Biochemist: What are the two sequences?

Structural biologist: The target, a lipoprotein SmpA/OmlA domain-containing protein from unclassified Candidatus Omnitrophota, possibly one domain of it: MIPLRRKCLLVAAAALFLSGCAKLQHLDQLLTLKDLSEEQERLHQHVKKQDDRFKALLGAVEDKTIGRYADERKILKNFGEPVYREEMAQGNQKFNRWTYRYTTRFFDSPKVYLYLDSSGHLLRWELIGGEHGTIQ

The starting 87-residue minibinder: SFSEILRELKEFAKSNDFNRNALIEKKEEIIEEIEEAISSSSSESSIEKLVKILQKIYKVIASSGDKVALVKFKYFLKDFLEELKKQ

Structure prediction before any mutation:
Amino acid sequence: MIPLRRKCLLVAAAALFLSGCAKLQHLDQLLTLKDLSEEQERLHQHVKKQDDRFKALLGAVEDKTIGRYADERKILKNFGEPVYREEMAQGNQKFNRWTYRYTTRFFDSPKVYLYLDSSGHLLRWELIGGEHGTIQ
Amino acid sequence: SFSEILRELKEFAKSNDFNRNALIEKKEEIIEEIEEAISSSSSESSIEKLVKILQKIYKVIASSGDKVALVKFKYFLKDFLEELKKQ
């Protein structure tokens, strides 16, 4: 008995990927054409500088020195704005989760979650996708 | 995996750089579409939904005038295409 048409499914999936990839490549080409100015080069450097601040945060987490930045003012001063903020609840306590990551690399890349209380004090943190994926 | 690709798209759509006042309702609509795509198991439907979602994100960012967000979207799209080729 031949297993469930996996070979035919793979061929169909490849065809769909090629068609979808072509459509996405046209969108990428449109964005590339808009990147033909000196202003665009300055914007790219700005984005890379944001990634440098994330590298600094990642280093502080890995070096276990992140606790020295114990409140939101120090975190924002040294590492900048998170890419995303989310209010969360656990039992009767409300806290905020700040997500930090590279803004130029998204897959197979590390993320840092910082957990802050409603007063802006750092409660704990998590490194996702780093060398060991450690939870503090 | 395809689910990881969709989750990264959701995170990009949630970012603060995408979150402008005039675009909040469009952001919520896009996030709902991504969440629906995540719950679907059809790979054919998922690819078509991905293209439509990316086109909507482009239109929202382009209409906002946020040039930094466009640069970040370009980096995301390039990385997204590379990840799709691995599938």

Biochemist: Where do they meet?

Structural biologist: Binder helices 1 and 4 flank the target's Arg101–Asp108 loop. Helix 1 also reaches a target strand around Tyr84, and helix 4 a target helix around Leu43. Helices 3 and 4 touch the target's N-terminal stretch. Every structure and effect on binding here is computed, not measured.

Biochemist: In the first candidate, are binder mutations Glu44→Ala and Val71→Ala tolerated?

Structural biologist: No, predicted affinity drops. Val71 in helix 4 nestles against the target's Leu43, His44 and Val47, whereas alanine only grazes Leu43, probably leaving that patch underfilled. Ala44 in helix 3 gains the target's Leu16.

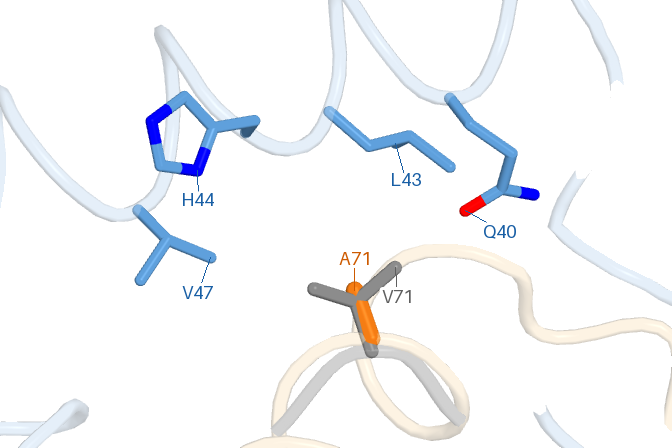
Val71→Ala near the target's Leu43, His44 and Val47, with the old side chain gray, the new orange and target residues blue. Only one of the repeated predictions is pictured each time, with dashes for its possible hydrogen bonds; some don't hold up in repeat predictions, and the text doesn't count them.

Biochemist: What would you expect from Glu11→Tyr, Lys67→Met and Val68→Trp?

Structural biologist: Much weaker binding. Glu11 in helix 1 loses salt bridges to the target's Arg101 and Lys111, and Lys67 in helix 4 loses one to its Glu39. Trp68 covers more of the target helix but may crowd its neighbors, since binder Val71 and Lys72 both leave the target's Val47.

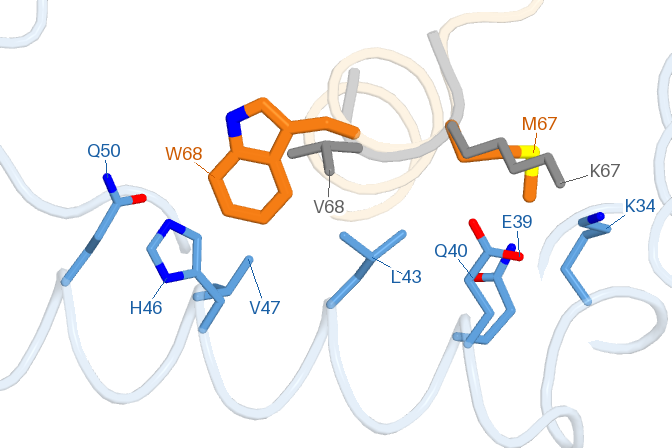
Val68→Trp and Lys67→Met near the target's Glu39, Leu43, His46 and Val47.

Biochemist: How does Val71→Asn with Glu83→Asp fare against the best design so far?

Structural biologist: Far worse in the prediction, with no reliable pose from which to read contacts. Polar asparagine plausibly suits Val71's largely hydrophobic patch poorly, though shortening Glu83 beside the target's Phe107 could also contribute.

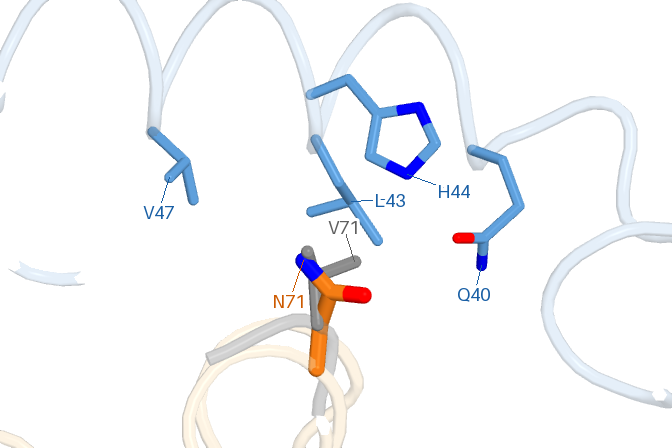
Val71→Asn near the target's Leu43, His44 and Val47.

Biochemist: Do Val71→Lys and Leu77→Val give the target a stronger partner?

Structural biologist: No, a weaker one is predicted. Lys71 abandons valine's patch for a salt bridge with the target's Asp35, apparently a poor trade. Val77 keeps the target's Leu27 and Asp28 and adds Leu31.

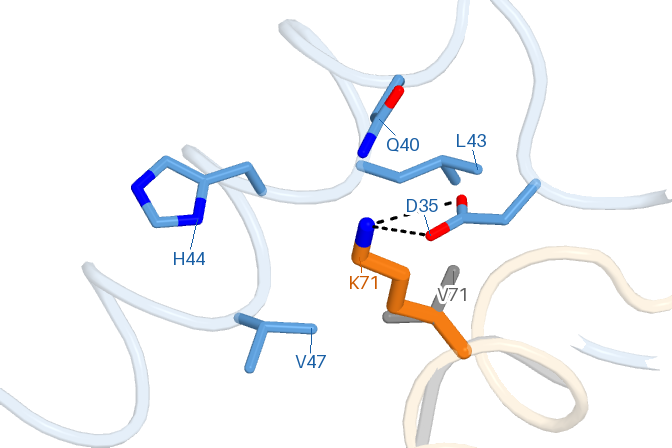
Val71→Lys near the target's Asp35, Leu43 and Val47.

Biochemist: Is binding impaired by Lys14→Trp, Lys67→Asn and Asp79→Phe?

Structural biologist: Yes, in the model. The lysines' salt bridges to the target's Glu86 and Glu39 vanish, although Trp14 hydrogen-bonds to its Tyr84. Phe79 lies against the target loop but cannot make aspartate's hydrogen bonds to the backbone of Phe106 and Phe107. Any of these losses could matter.

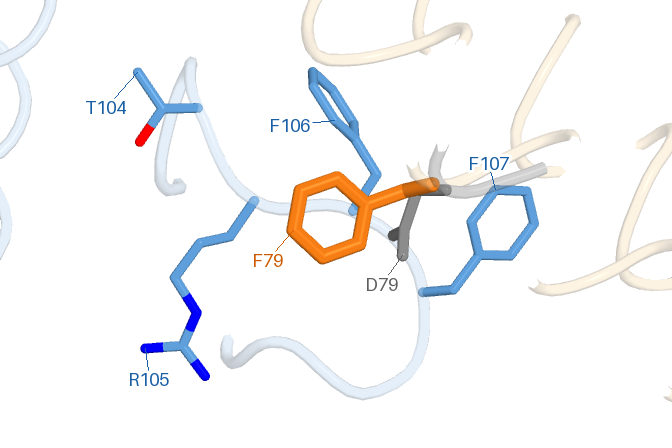
Asp79→Phe near the target's Arg105, Phe106 and Phe107.

Biochemist: Should Phe73→Tyr with Tyr75→Thr enhance or reduce affinity?

Structural biologist: It is expected to reduce it sharply. Tyr75 in helix 4 hydrogen-bonds to the target's His44 and touches Val47 and Thr104, while the shorter threonine reaches only Thr104. Tyr73 also loses phenylalanine's hydrophobic contacts with the target's Leu27 and Leu31.

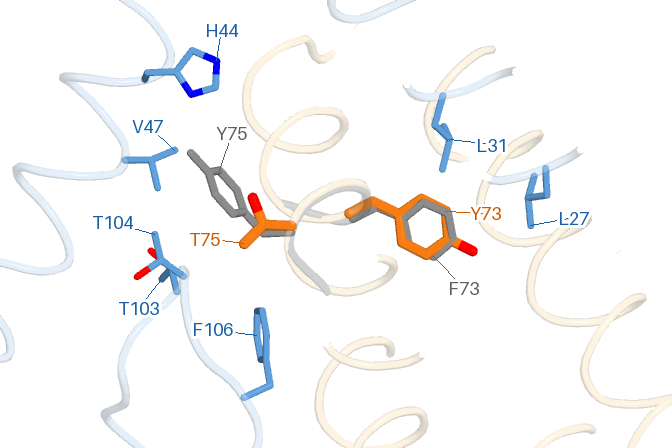
Tyr75→Thr and Phe73→Tyr near the target's Leu27, Leu31, His44 and Thr104.

Biochemist: Are Leu54→Val and Leu70→Phe tolerated?

Structural biologist: Yes, predicted affinity is about unchanged. Val54 in helix 3 lets go of the target's Leu24, while the larger Phe70 settles against its Leu31. These contacts may offset each other or simply matter little.

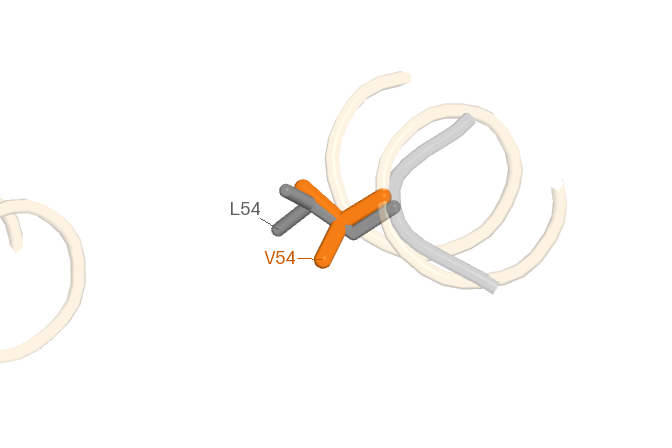
Close-up of Leu54→Val.

Biochemist: What would you expect Glu4→Lys and Asn16→Ile to do?

Structural biologist: Probably strengthen binding. Glu4 in helix 1 sits near the target's like-charged Asp108, and lysine turns that repulsion into a salt bridge while leaning on Phe107. That is the likelier cause, since Ile16, in a binder loop, loses asparagine's hydrogen bonds to the backbone of the target's Pro82 and Val83. Both mutations carry forward in the best design so far.

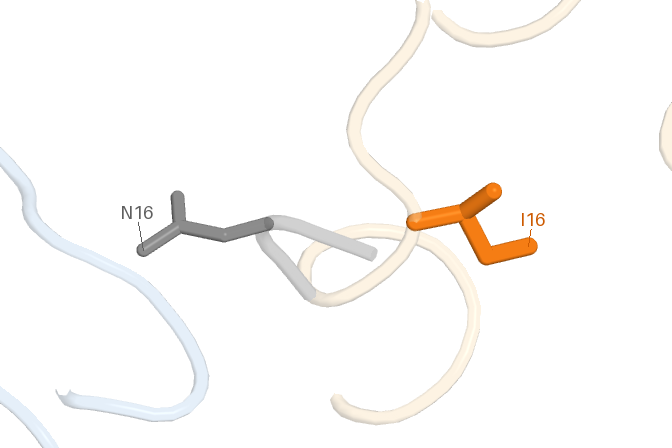
Close-up of Asn16→Ile.

Biochemist: How does a candidate with Lys14→Leu, Lys72→Glu and Phe80→Val fare?

Structural biologist: About equally, by prediction, so it is not kept. Leu14 retains the target's Tyr84 without the Glu86 salt bridge, and Glu72 retains its Thr103 but loses Val47 and Gln50. Position 80 switches from the target's Leu24 to Phe107, perhaps compensating.

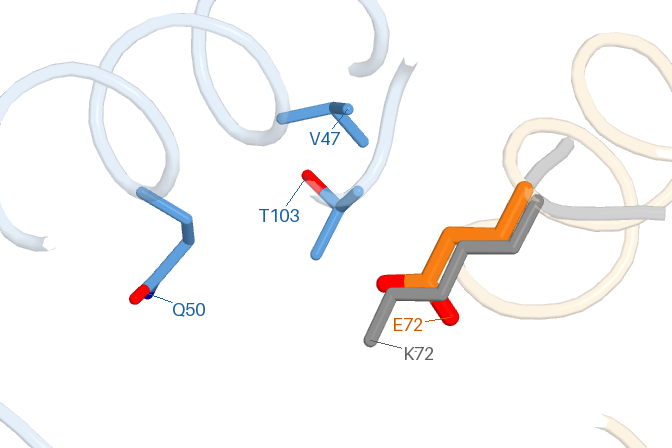
Lys72→Glu near the target's Val47, Gln50 and Thr103.

Biochemist: Do Glu44→Ala, Ile47→Met and Phe76→Arg make a stronger partner?

Structural biologist: No, a far weaker one is predicted. Phe76 in helix 4 rests on the target's Phe106 and Phe107. Arginine hydrogen-bonds to the backbone of its Tyr102 but loses Phe107, and charge probably suits this aromatic patch poorly. Ala44 just brushes the target, and Met47 gains contacts around its Phe17.

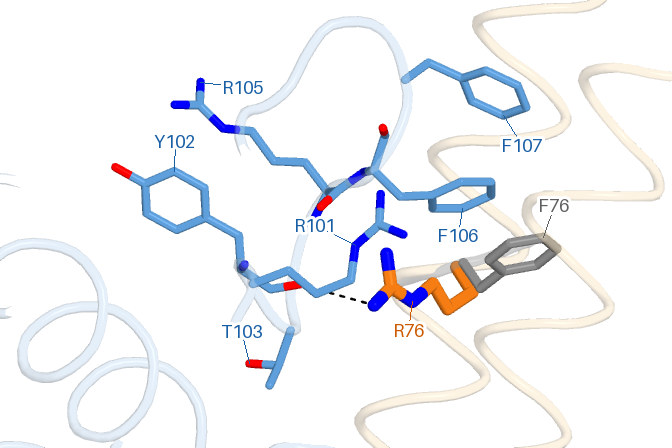
Phe76→Arg near the target's Tyr102, Phe106 and Phe107.

Biochemist: Is binding impaired by Glu8→Gln, Lys14→Ile and Tyr58→Ile?

Structural biologist: Yes, severely in the model. Glu8's salt bridge with the target's Arg101 becomes a neutral hydrogen bond, and Ile14 cannot pair with its Glu86. Yet the Lys14→Leu candidate loses both bridges and holds level, so these contacts don't fully explain the drop. Ile58 scarcely reaches the target.

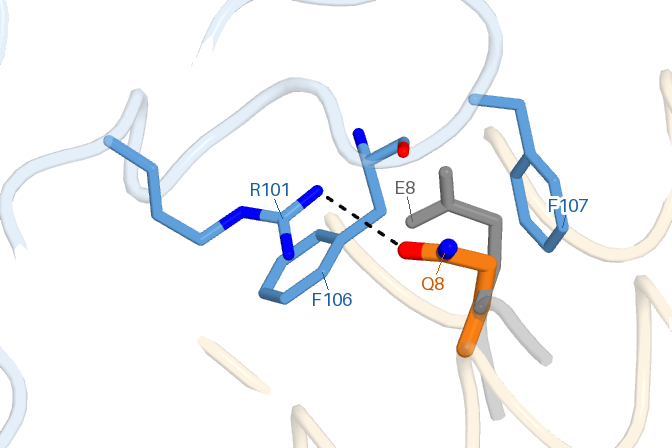
Glu8→Gln near the target's Arg101, Phe106 and Phe107.

Biochemist: Should Arg20→Ser with Asp79→Glu enhance or reduce affinity?

Structural biologist: Neither is expected. Binder position 20 makes no lasting contact either way. Glu79 keeps a carboxylate on the backbone of the target's Phe106 and also bonds to that of Phe107.

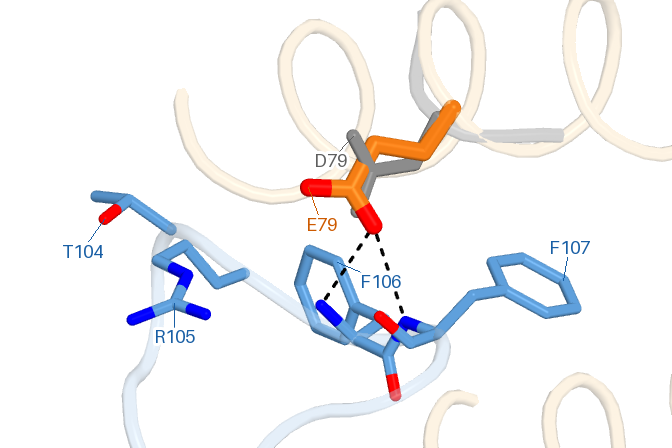
Asp79→Glu near the target's Arg105, Phe106 and Phe107.

Biochemist: Are Glu44→Ile and Phe76→Trp tolerated?

Structural biologist: Yes, with predicted affinity about the same. Tryptophan preserves the aromatic contact with the target's Phe106 and Phe107, and binder position 44 stays out of contact.

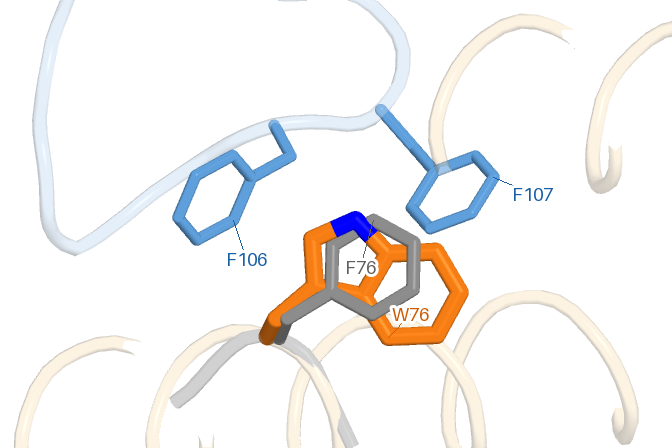
Phe76→Trp near the target's Phe106 and Phe107.

Biochemist: What would you expect from Glu44→Pro and Phe80→Leu?

Structural biologist: Probably no real change in binding. Pro44 picks up the target's Ala13, and position 80 exchanges one hydrophobic partner on the target, Leu24, for another, Phe107.

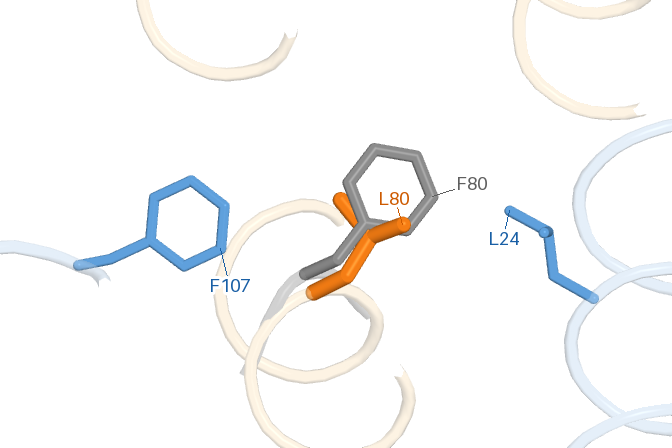
Phe80→Leu near the target's Leu24 and Phe107.

Biochemist: How does Glu11→Lys with Ile47→Met fare?

Structural biologist: Far worse, the prediction says. Lys11 gives up the salt bridges to the target's Arg101 and Lys111 and puts positive charge beside the latter, a likely penalty. Met47 gains the target's Phe17 and Gly20, but it appears in both this and another poor candidate and may share the blame.

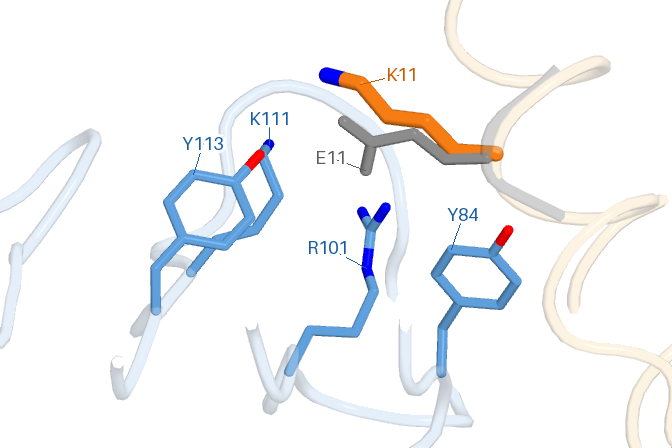
Glu11→Lys near the target's Tyr84, Arg101 and Lys111.

Biochemist: Do Glu8→Tyr and Glu44→Tyr give a stronger partner?

Structural biologist: No, a weaker one in the model. Tyr8 touches the target's Phe106 and Phe107 and hydrogen-bonds to its Asp108 backbone, which apparently doesn't make up for losing the acid beside Arg101. Tyr44 finds no stable contact.

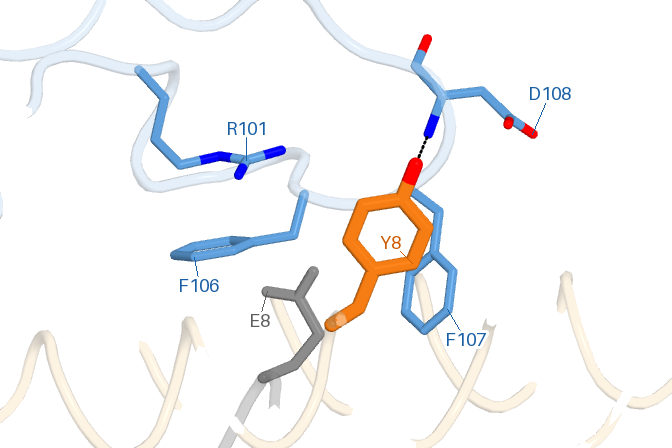
Glu8→Tyr near the target's Arg101, Phe107 and Asp108.

Biochemist: Is binding impaired by Lys67→Ile and Lys72→Tyr?

Structural biologist: Yes, as modelled. Ile67 loses the salt bridge to the target's Glu39, and Tyr72 trades its Val47 and Gln50 for a hydrogen bond to His46. The pose also shifts, making the cause hard to assign.

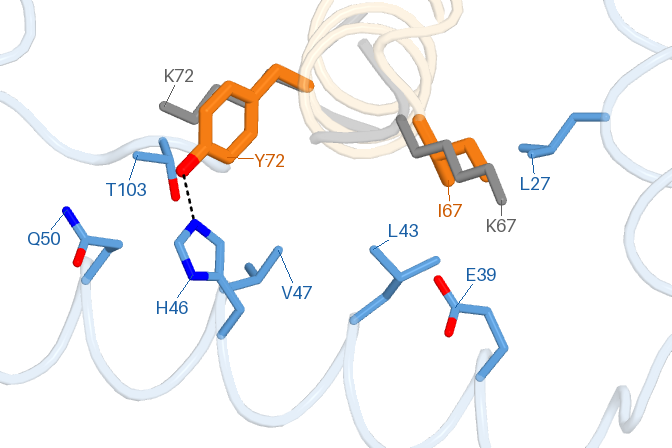
Lys72→Tyr and Lys67→Ile near the target's Glu39, His46 and Gln50.

Biochemist: Should Glu11→Asp, Lys74→Gln and Phe80→Val enhance or reduce affinity?

Structural biologist: They are expected to enhance it. The shorter Asp11 keeps the salt bridges to the target's Arg101 and Lys111 and adds a hydrogen bond to Tyr84. Gln74 relinquishes the target's Leu31 and Asp35, while Val80 moves from its Leu24 to Phe107. None can be credited alone, and all three enter the best design so far.

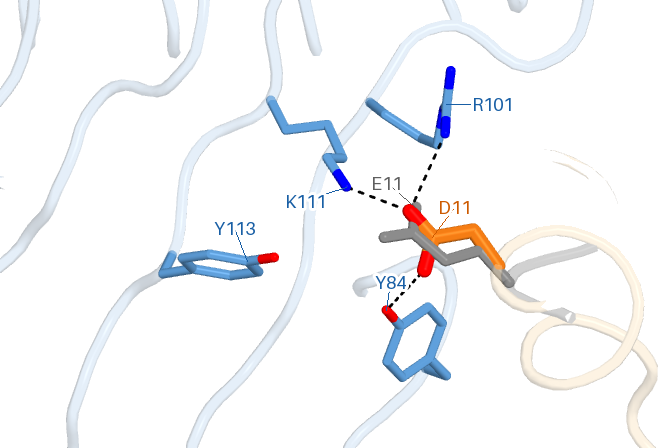
Glu11→Asp near the target's Tyr84, Arg101 and Lys111.

Biochemist: Are Leu23→Met and Asp79→Glu tolerated?

Structural biologist: Yes, predicted affinity holds level, so neither is adopted. Position 23 in helix 2 stays clear of the target. Glu79 again adds a hydrogen bond to the backbone of the target's Phe107, while binder Tyr75 again loses its contact with the target's Val47.

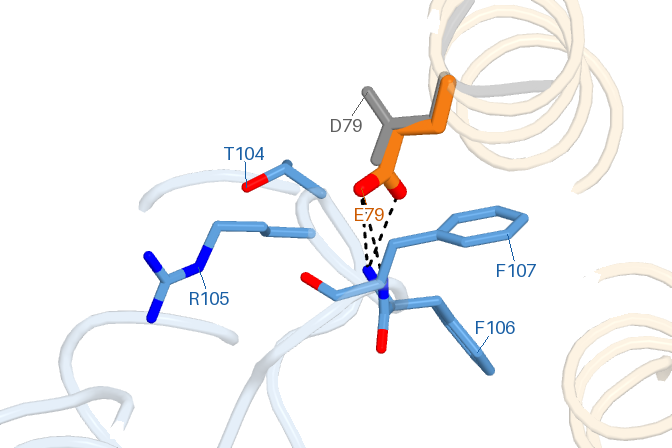
Asp79→Glu beside the target's Thr104–Phe107 segment.

Biochemist: Which design is best overall?

Structural biologist: The one with Glu4→Lys, Glu11→Asp, Asn16→Ile, Lys74→Gln and Phe80→Val. It has a confident modelled interface and is predicted to bind far better than the start.

Its sequence: SFSKILRELKDFAKSIDFNRNALIEKKEEIIEEIEEAISSSSSESSIEKLVKILQKIYKVIASSGDKVALVKFQYFLKDVLEELKKQ

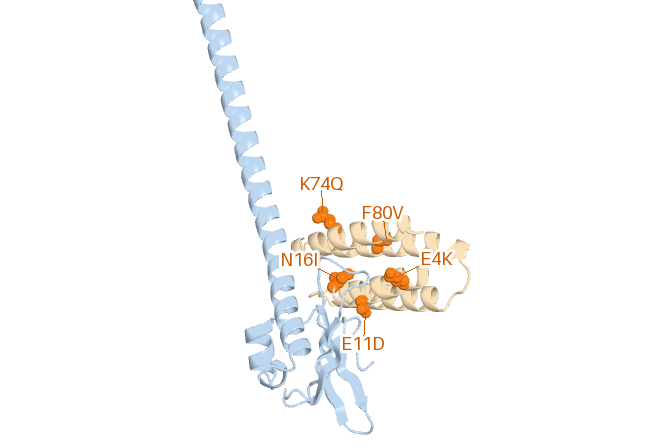
The final complex, with the target pale blue, the binder pale orange and changed side chains as orange spheres.

Biochemist: So what does this target want from a binder?

Structural biologist: The predictions favor matched charges around a hydrophobic center, though these lessons come from combined mutations. On helix 1, that means lysine at 4 facing the target's Asp108, and acids at 8 and 11 facing its Arg101 and Lys111.

On helix 4, they favor Lys67 for the target's Glu39, and Val71 and Tyr75 against its Leu43–Val47 patch. Its Phe106 and Phe107 are best met by an aromatic at binder position 76, an acid at 79 for their backbone, and a hydrophobic residue at 80. Contacts with the target's N-terminal stretch look dispensable.

The predictions argue against losing those charges, shrinking Tyr75, putting arginine at 76, or making position 71 smaller or polar.